The target is a nucleoside-binding outer membrane protein from Pseudomonas, possibly one domain of it: MSLGKIFGQKFEFGPISDVLIAATYEFGEGDNESYLIGPAFDLKIPGFDYFQLNFYQRQTEGNRPGDGVWQITPVWSYTIPMGKSDVLIDGFMDWVVNNDKTSRGTYHSNLHFNPQIKYDLGKALNYPERQLYVGIEYDYWTNKYGIKDSRSFDTDQNTASLLVKVFF

The starting design is a 70-residue minibinder: LRIRISRQQLPDDPDLAPQAPPSERPAEAEAERRDDDDDRPVLEIYFSLKTGRIYIFLYRGGVLLGARAV

The site is mostly beta sheet. The binder's first strand pairs with target Ile21 to Phe27, and its second runs along target Ala160 to Phe168. All structures and binding effects here are computed predictions, not measurements.

Step 1, glutamine 9 to lysine with proline 14 to glutamate, is predicted to be neutral for binding. Binder position 9 leaves target Tyr145, position 14 loses its backbone hydrogen bond to target Lys144, and the pose shifts. Neither contact seems essential. The starting design remains the current lead, as only improvements are carried forward.

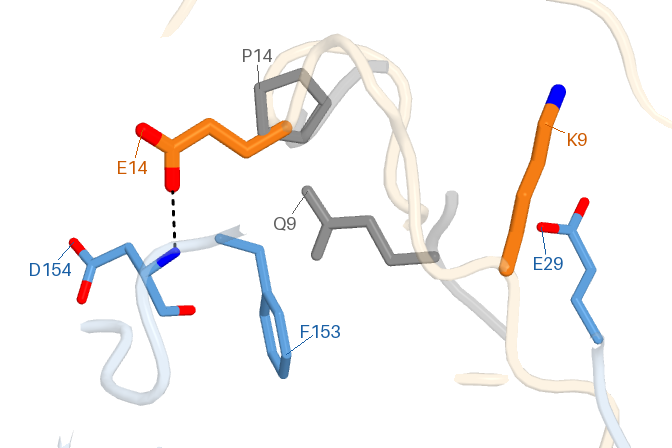
Glutamine 9 to lysine and proline 14 to glutamate, overlaid with old side chains gray, new ones orange, and target Glu29, Phe153 and Asp154 blue. These views use one predicted model apiece and draw its polar contacts as dashes; the text counts only contacts that most of the models share.

With glutamine 8 and tyrosine 46 both mutated to phenylalanine, step 2 should prove an equivalent binder. Side-chain hydrogen bonds to target Glu26, Gln116 and Glu137 disappear, but both rings keep the earlier packing, which may matter more.

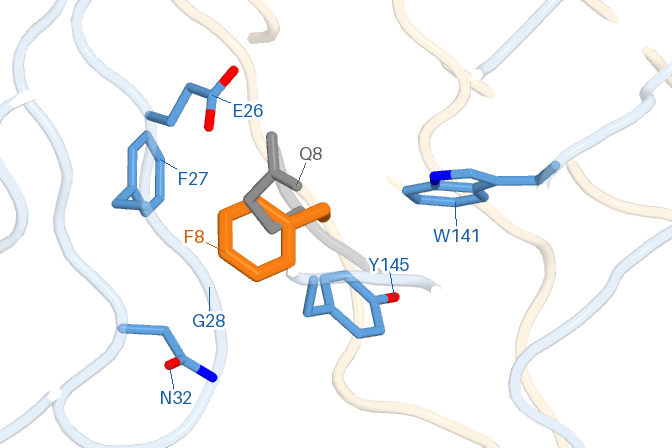
Glutamine 8 to phenylalanine, beside target Glu26, Phe27 and Tyr145.

According to the prediction, step 3, isoleucine 3 to valine with valine 42 to tyrosine, binds much like the current lead. Although the pose shifts, binder position 3 still only grazes target Ala23, and the tyrosine lies against target Lys165 and Phe167 as valine does.

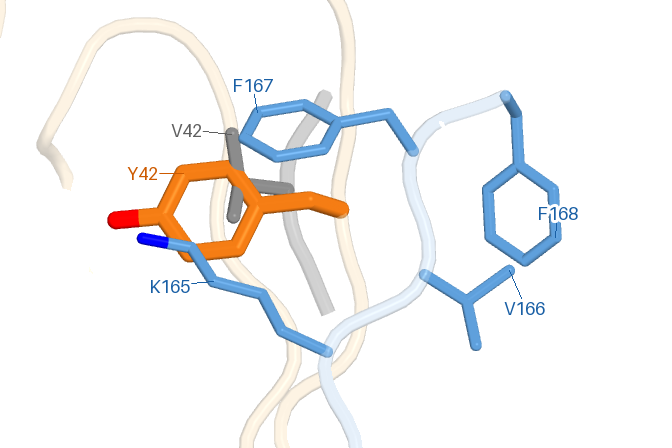
Valine 42 to tyrosine, beside target Lys165 and Phe167.

In step 4, introducing proline 18 to glutamate, proline 21 to arginine and tyrosine 46 to phenylalanine raises predicted affinity. In a shifted pose, binder loop position 21 trades packing against target Phe92 for a salt bridge to target Glu137, while binder Glu18 gains a backbone hydrogen bond to target Gln157. Binder Phe46 keeps its packing without the hydroxyl. The new charge pair plausibly helps, but no mutation is isolated. All three enter the current lead.

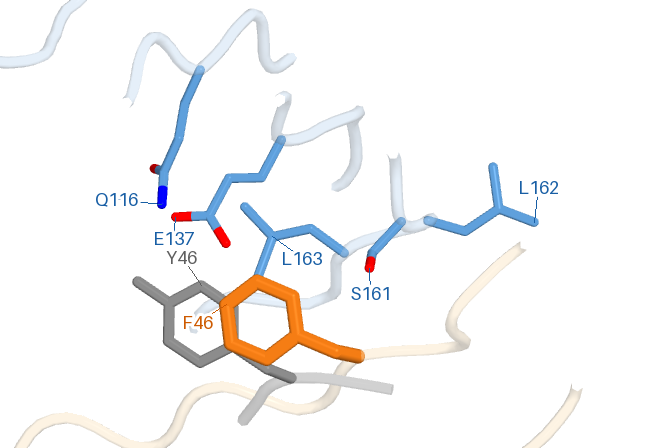
Tyrosine 46 to phenylalanine, beside target Gln116, Glu137 and Leu163.

Bearing glutamine 9 to leucine and alanine 29 to leucine, the step 5 binder has essentially unchanged predicted strength. Position 9 keeps its backbone hydrogen bond to target Tyr145, while position 29, in the second helix, loses its hold on target Tyr50.

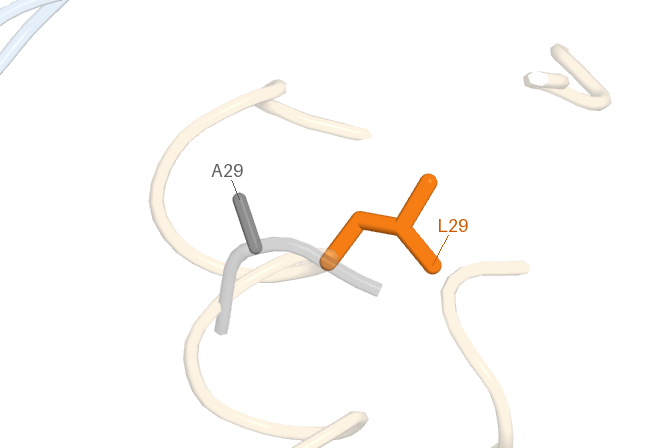
Alanine 29 to leucine, overlaid, with no target residue near enough to draw.

Step 6, leucine 1 to methionine with arginine 25 to proline, is computed to be neutral. Methionine rests on target Ile21 as leucine does. Proline gives up the arginine's salt bridge to target Asp90, perhaps offset by binder Glu24 settling against target Phe92.

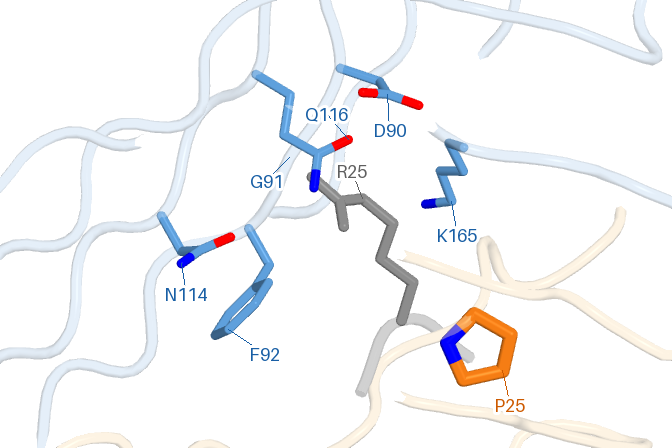
Arginine 25 to proline, with target Asp90, Phe92 and Gln116.

With arginine 7 to histidine, alanine 20 to leucine and glutamate 44 to arginine installed, step 7 is expected to prove a far inferior binder. Position 7 loses its salt bridge to target Glu29, and position 20 stays marginal. Position 44 switches salt-bridge partners from target Lys165 to Glu137, and binder Arg25 leaves target Asp90. Reversing a charge beside a lysine may contribute.

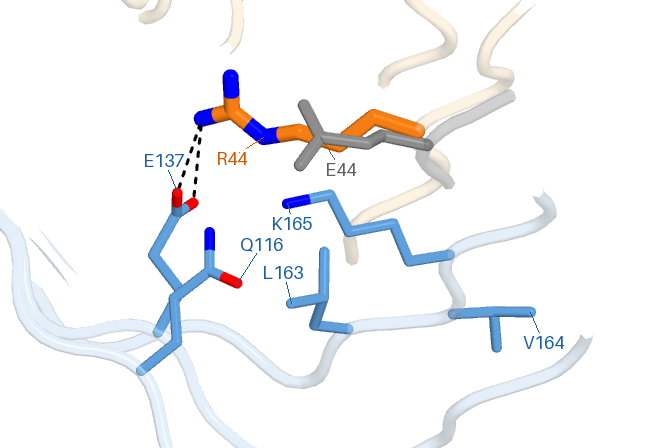
Glutamate 44 to arginine, with target Glu137, Leu163 and Lys165.

The prediction has step 8, arginine 34 to isoleucine with glutamate 44 to tyrosine, binding worse than the current lead. Binder position 34 leaves target Phe167, and tyrosine offers target Lys165 a hydrogen bond in place of a salt bridge. The pose shifts, and binder Arg25 again loses target Asp90. Either mutation could be responsible.

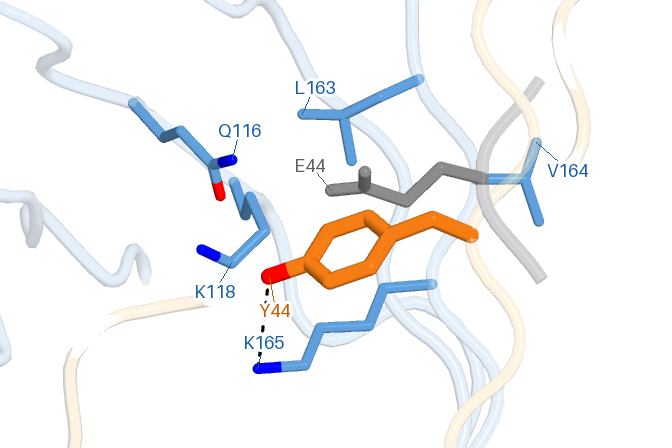
Glutamate 44 to tyrosine, with target Gln116 and Lys165.

In step 9, introducing arginine 4 to proline, arginine 21 to lysine and glutamate 30 to aspartate keeps predicted affinity about level. Proline, lacking an amide hydrogen, loses strand pairing with target Ala23 and Tyr25, and the salt bridge to target Asp94 goes too. Binder Lys21 bridges both target Glu137 and Asp139, possibly compensating, while binder Asp30 only brushes target Tyr50.

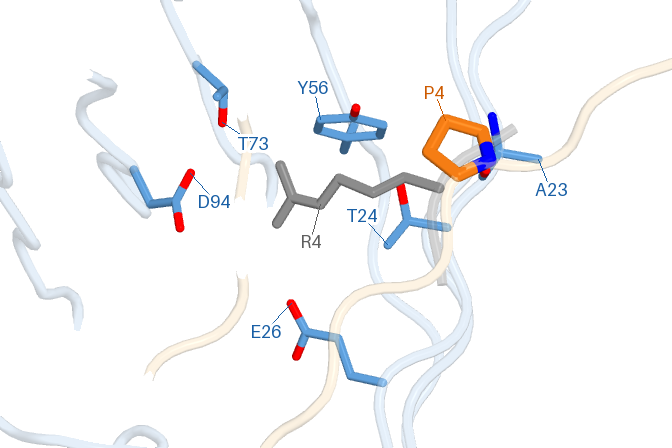
Arginine 4 to proline, with target Ala23, Thr24 and Asp94.

Bearing valine 42 to leucine and isoleucine 45 to tryptophan, the step 10 design is predicted to bind less strongly. Both second-strand positions keep their contacts, and tryptophan adds packing against target Val164, so the local contacts do not explain the decline. Farther away, binder Arg25 loses its bridge to target Asp90.

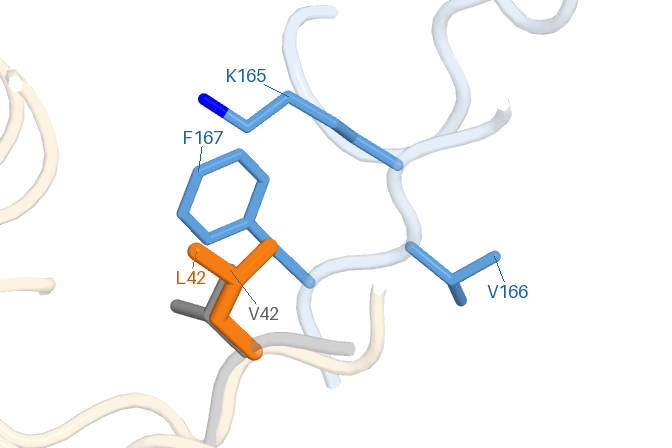
Valine 42 to leucine, beside target Lys165 and Phe167.

Step 11, glutamine 8 to glutamate with proline 41 to glutamate, is predicted to be favorable, and both join the current lead. They retain backbone pairing with target Phe27 and Phe168, respectively. Removing proline may relax the second strand, but binder Glu8 sits near the like charge of target Glu26, and the contacts offer no clear explanation.

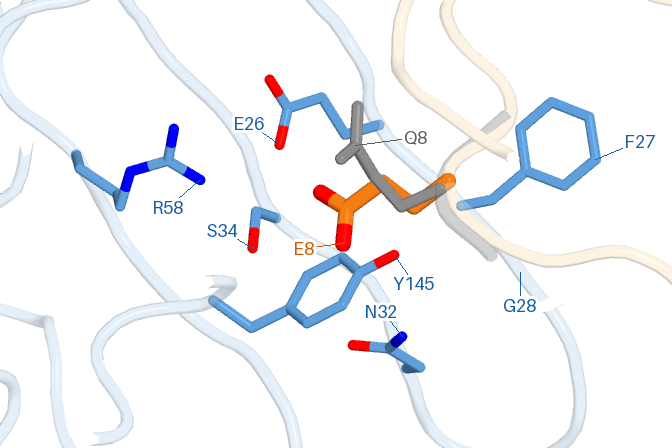
Glutamine 8 to glutamate, with target Glu26, Phe27 and Arg58.

With leucine 1 to methionine and arginine 25 to glutamine installed, step 12 is modelled as a far inferior binder. Methionine loosens contact with target Met1 and Ile21. Glutamine loses the salt bridge to target Asp90 and hydrogen bonds to target Asn114, and neighboring binder Pro26 loses its packing as the pose shifts. Since step 6 tolerates proline at 25 alongside the same methionine, the cost seems to depend on the replacement or the surrounding design.

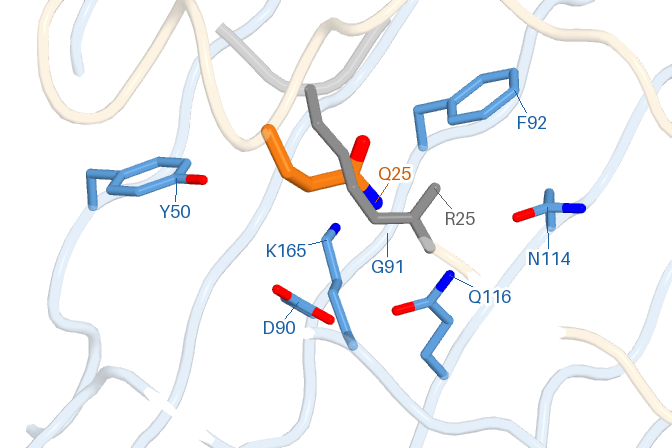
Arginine 25 to glutamine, with target Asp90, Asn114 and Gln116.

According to the prediction, step 13, proline 11 to lysine with arginine 34 to aspartate, binds worse than the current lead. Binder position 11 has no lasting contact either way. The short aspartate loses arginine's packing against target Arg130 and Phe167 and its hydrogen bond to the Arg130 backbone, a plausible cause, though the pose also moves.

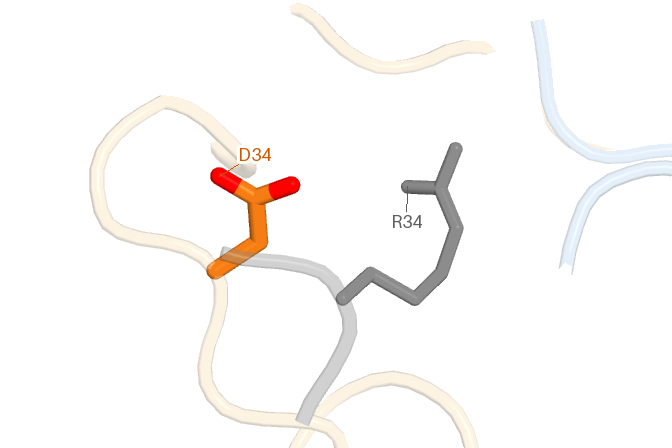
Arginine 34 to aspartate, overlaid, with no target residue in drawing range.

In step 14, introducing arginine 7 to isoleucine and proline 26 to leucine raises computed affinity, and both enter the current lead. Isoleucine, well suited to strands, stays against target Phe27. Binder position 26 moves from target Tyr50, Gln52 and Val75 onto Phe92. Both put aliphatic side chains against aromatic rings, which may explain their joint benefit.

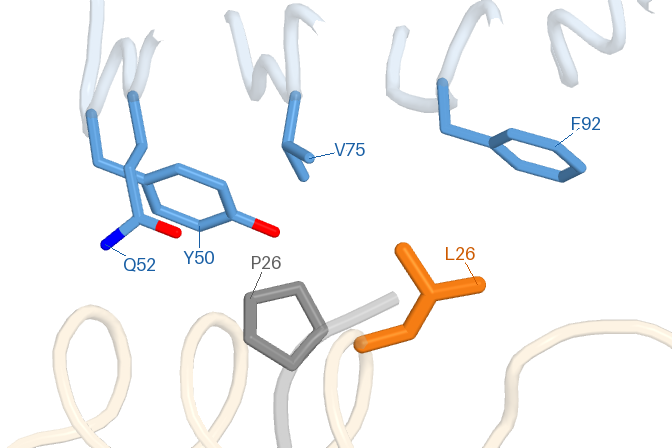
Proline 26 to leucine, with target Tyr50, Val75 and Phe92.

Bearing glutamine 9 to lysine and proline 22 to alanine, the step 15 design binds with similar predicted strength. Lysine stays on target Phe27, and alanine keeps target Phe92 while adding Asn114. Binder Arg21 swaps target Glu137 for Glu26, retaining an acidic partner.

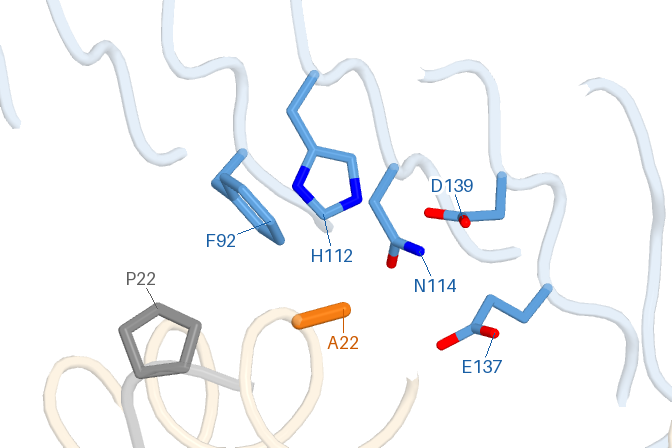
Proline 22 to alanine, overlaid, beside target Phe92 and Asn114.

Step 16, arginine 25 to glutamine with leucine 49 to phenylalanine, is predicted to be strongly unfavorable. The current lead's Arg25 now forms a salt bridge with target Asp94, which glutamine reduces to a hydrogen bond. Binder Phe49 keeps target Ala160 and adds Ser161 and Leu162. The lost charge is a likely cause, though the larger ring may share the blame.

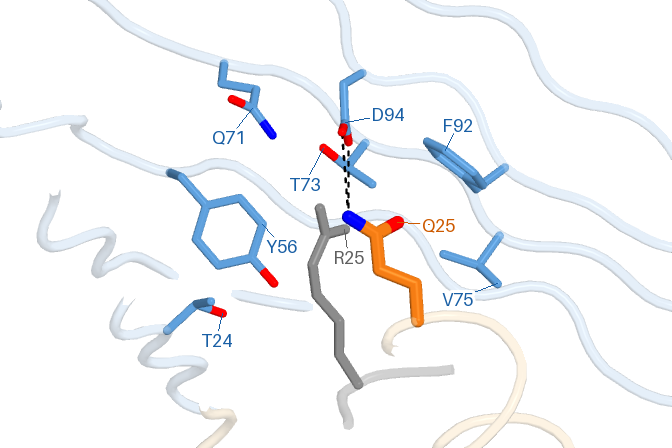
Arginine 25 to glutamine, with target Phe92 and Asp94.

With glutamine 19 to arginine, arginine 25 to glutamine and leucine 49 to phenylalanine installed, step 17 is expected to prove far inferior. Binder position 19 loses its hydrogen bond to target Glu137, and position 25 leaves target Asp94 for Val75. The phenylalanine packs as in step 16. A positive charge at 19 apparently cannot rescue that pair of mutations.

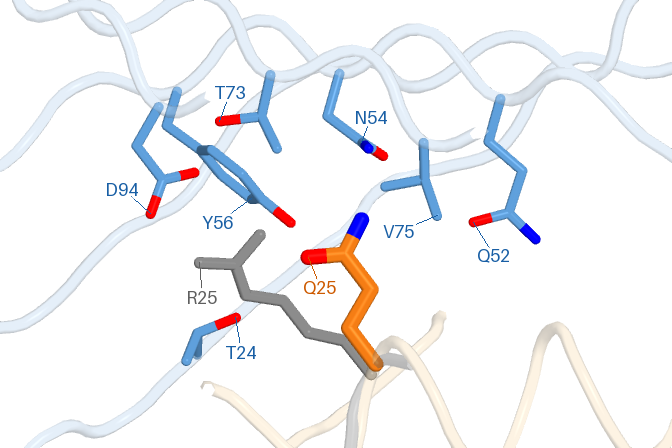
Arginine 25 to glutamine, with target Val75 and Asp94.

The prediction has step 18, arginine 33 to tyrosine with glutamate 44 to glutamine, binding worse than the current lead. Tyrosine keeps target Asp49 and Tyr50 but loses Leu88. Glutamine still touches target Lys165 without the salt bridge, suggesting that charge matters there, although the two effects are not separated.

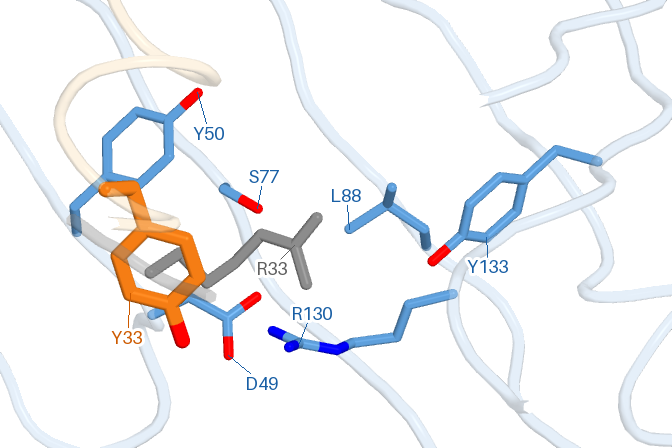
Arginine 33 to tyrosine, with target Asp49, Tyr50 and Leu88.

The best design, predicted to bind far better than the start, is that of step 14: LRIRISIEQLPDDPDLAEQARPSERLAEAEAERRDDDDDREVLEIFFSLKTGRIYIFLYRGGVLLGARAV

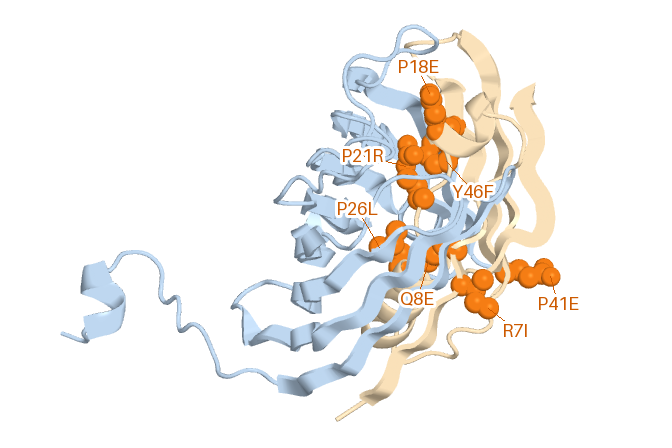
The final complex, with the target pale blue, the binder pale orange and changed side chains as orange spheres.

The predictions favor a binder that pairs its backbone with both target strands, around Val19 to Phe27 and Ala160 to Phe168. The binder's first strand ends up two residues out of its starting register, so the exact alignment appears adaptable. The gains come in groups: binder Glu18, Arg21 and Phe46; Glu8 and Glu41; Ile7 and Leu26. The favored pattern puts nonpolar side chains at 7, 26 and 46 against target Phe27, Phe92 and Leu163, respectively, and arginine or lysine at 21 near target Glu137.

The predictions also favor keeping binder Glu44 opposite target Lys165, binder Arg34 against target Arg130 and Phe167, and binder Arg25 near target Asp90 or Asp94. They argue against replacing 34 or 44, and against glutamine at 25, although each warning rests on combined mutations and proline at 25 is tolerated in an earlier lead. Extra bulk along the second strand is not rewarded: variants with tryptophan at 45 or phenylalanine at 49 gain local contacts yet are predicted to bind worse.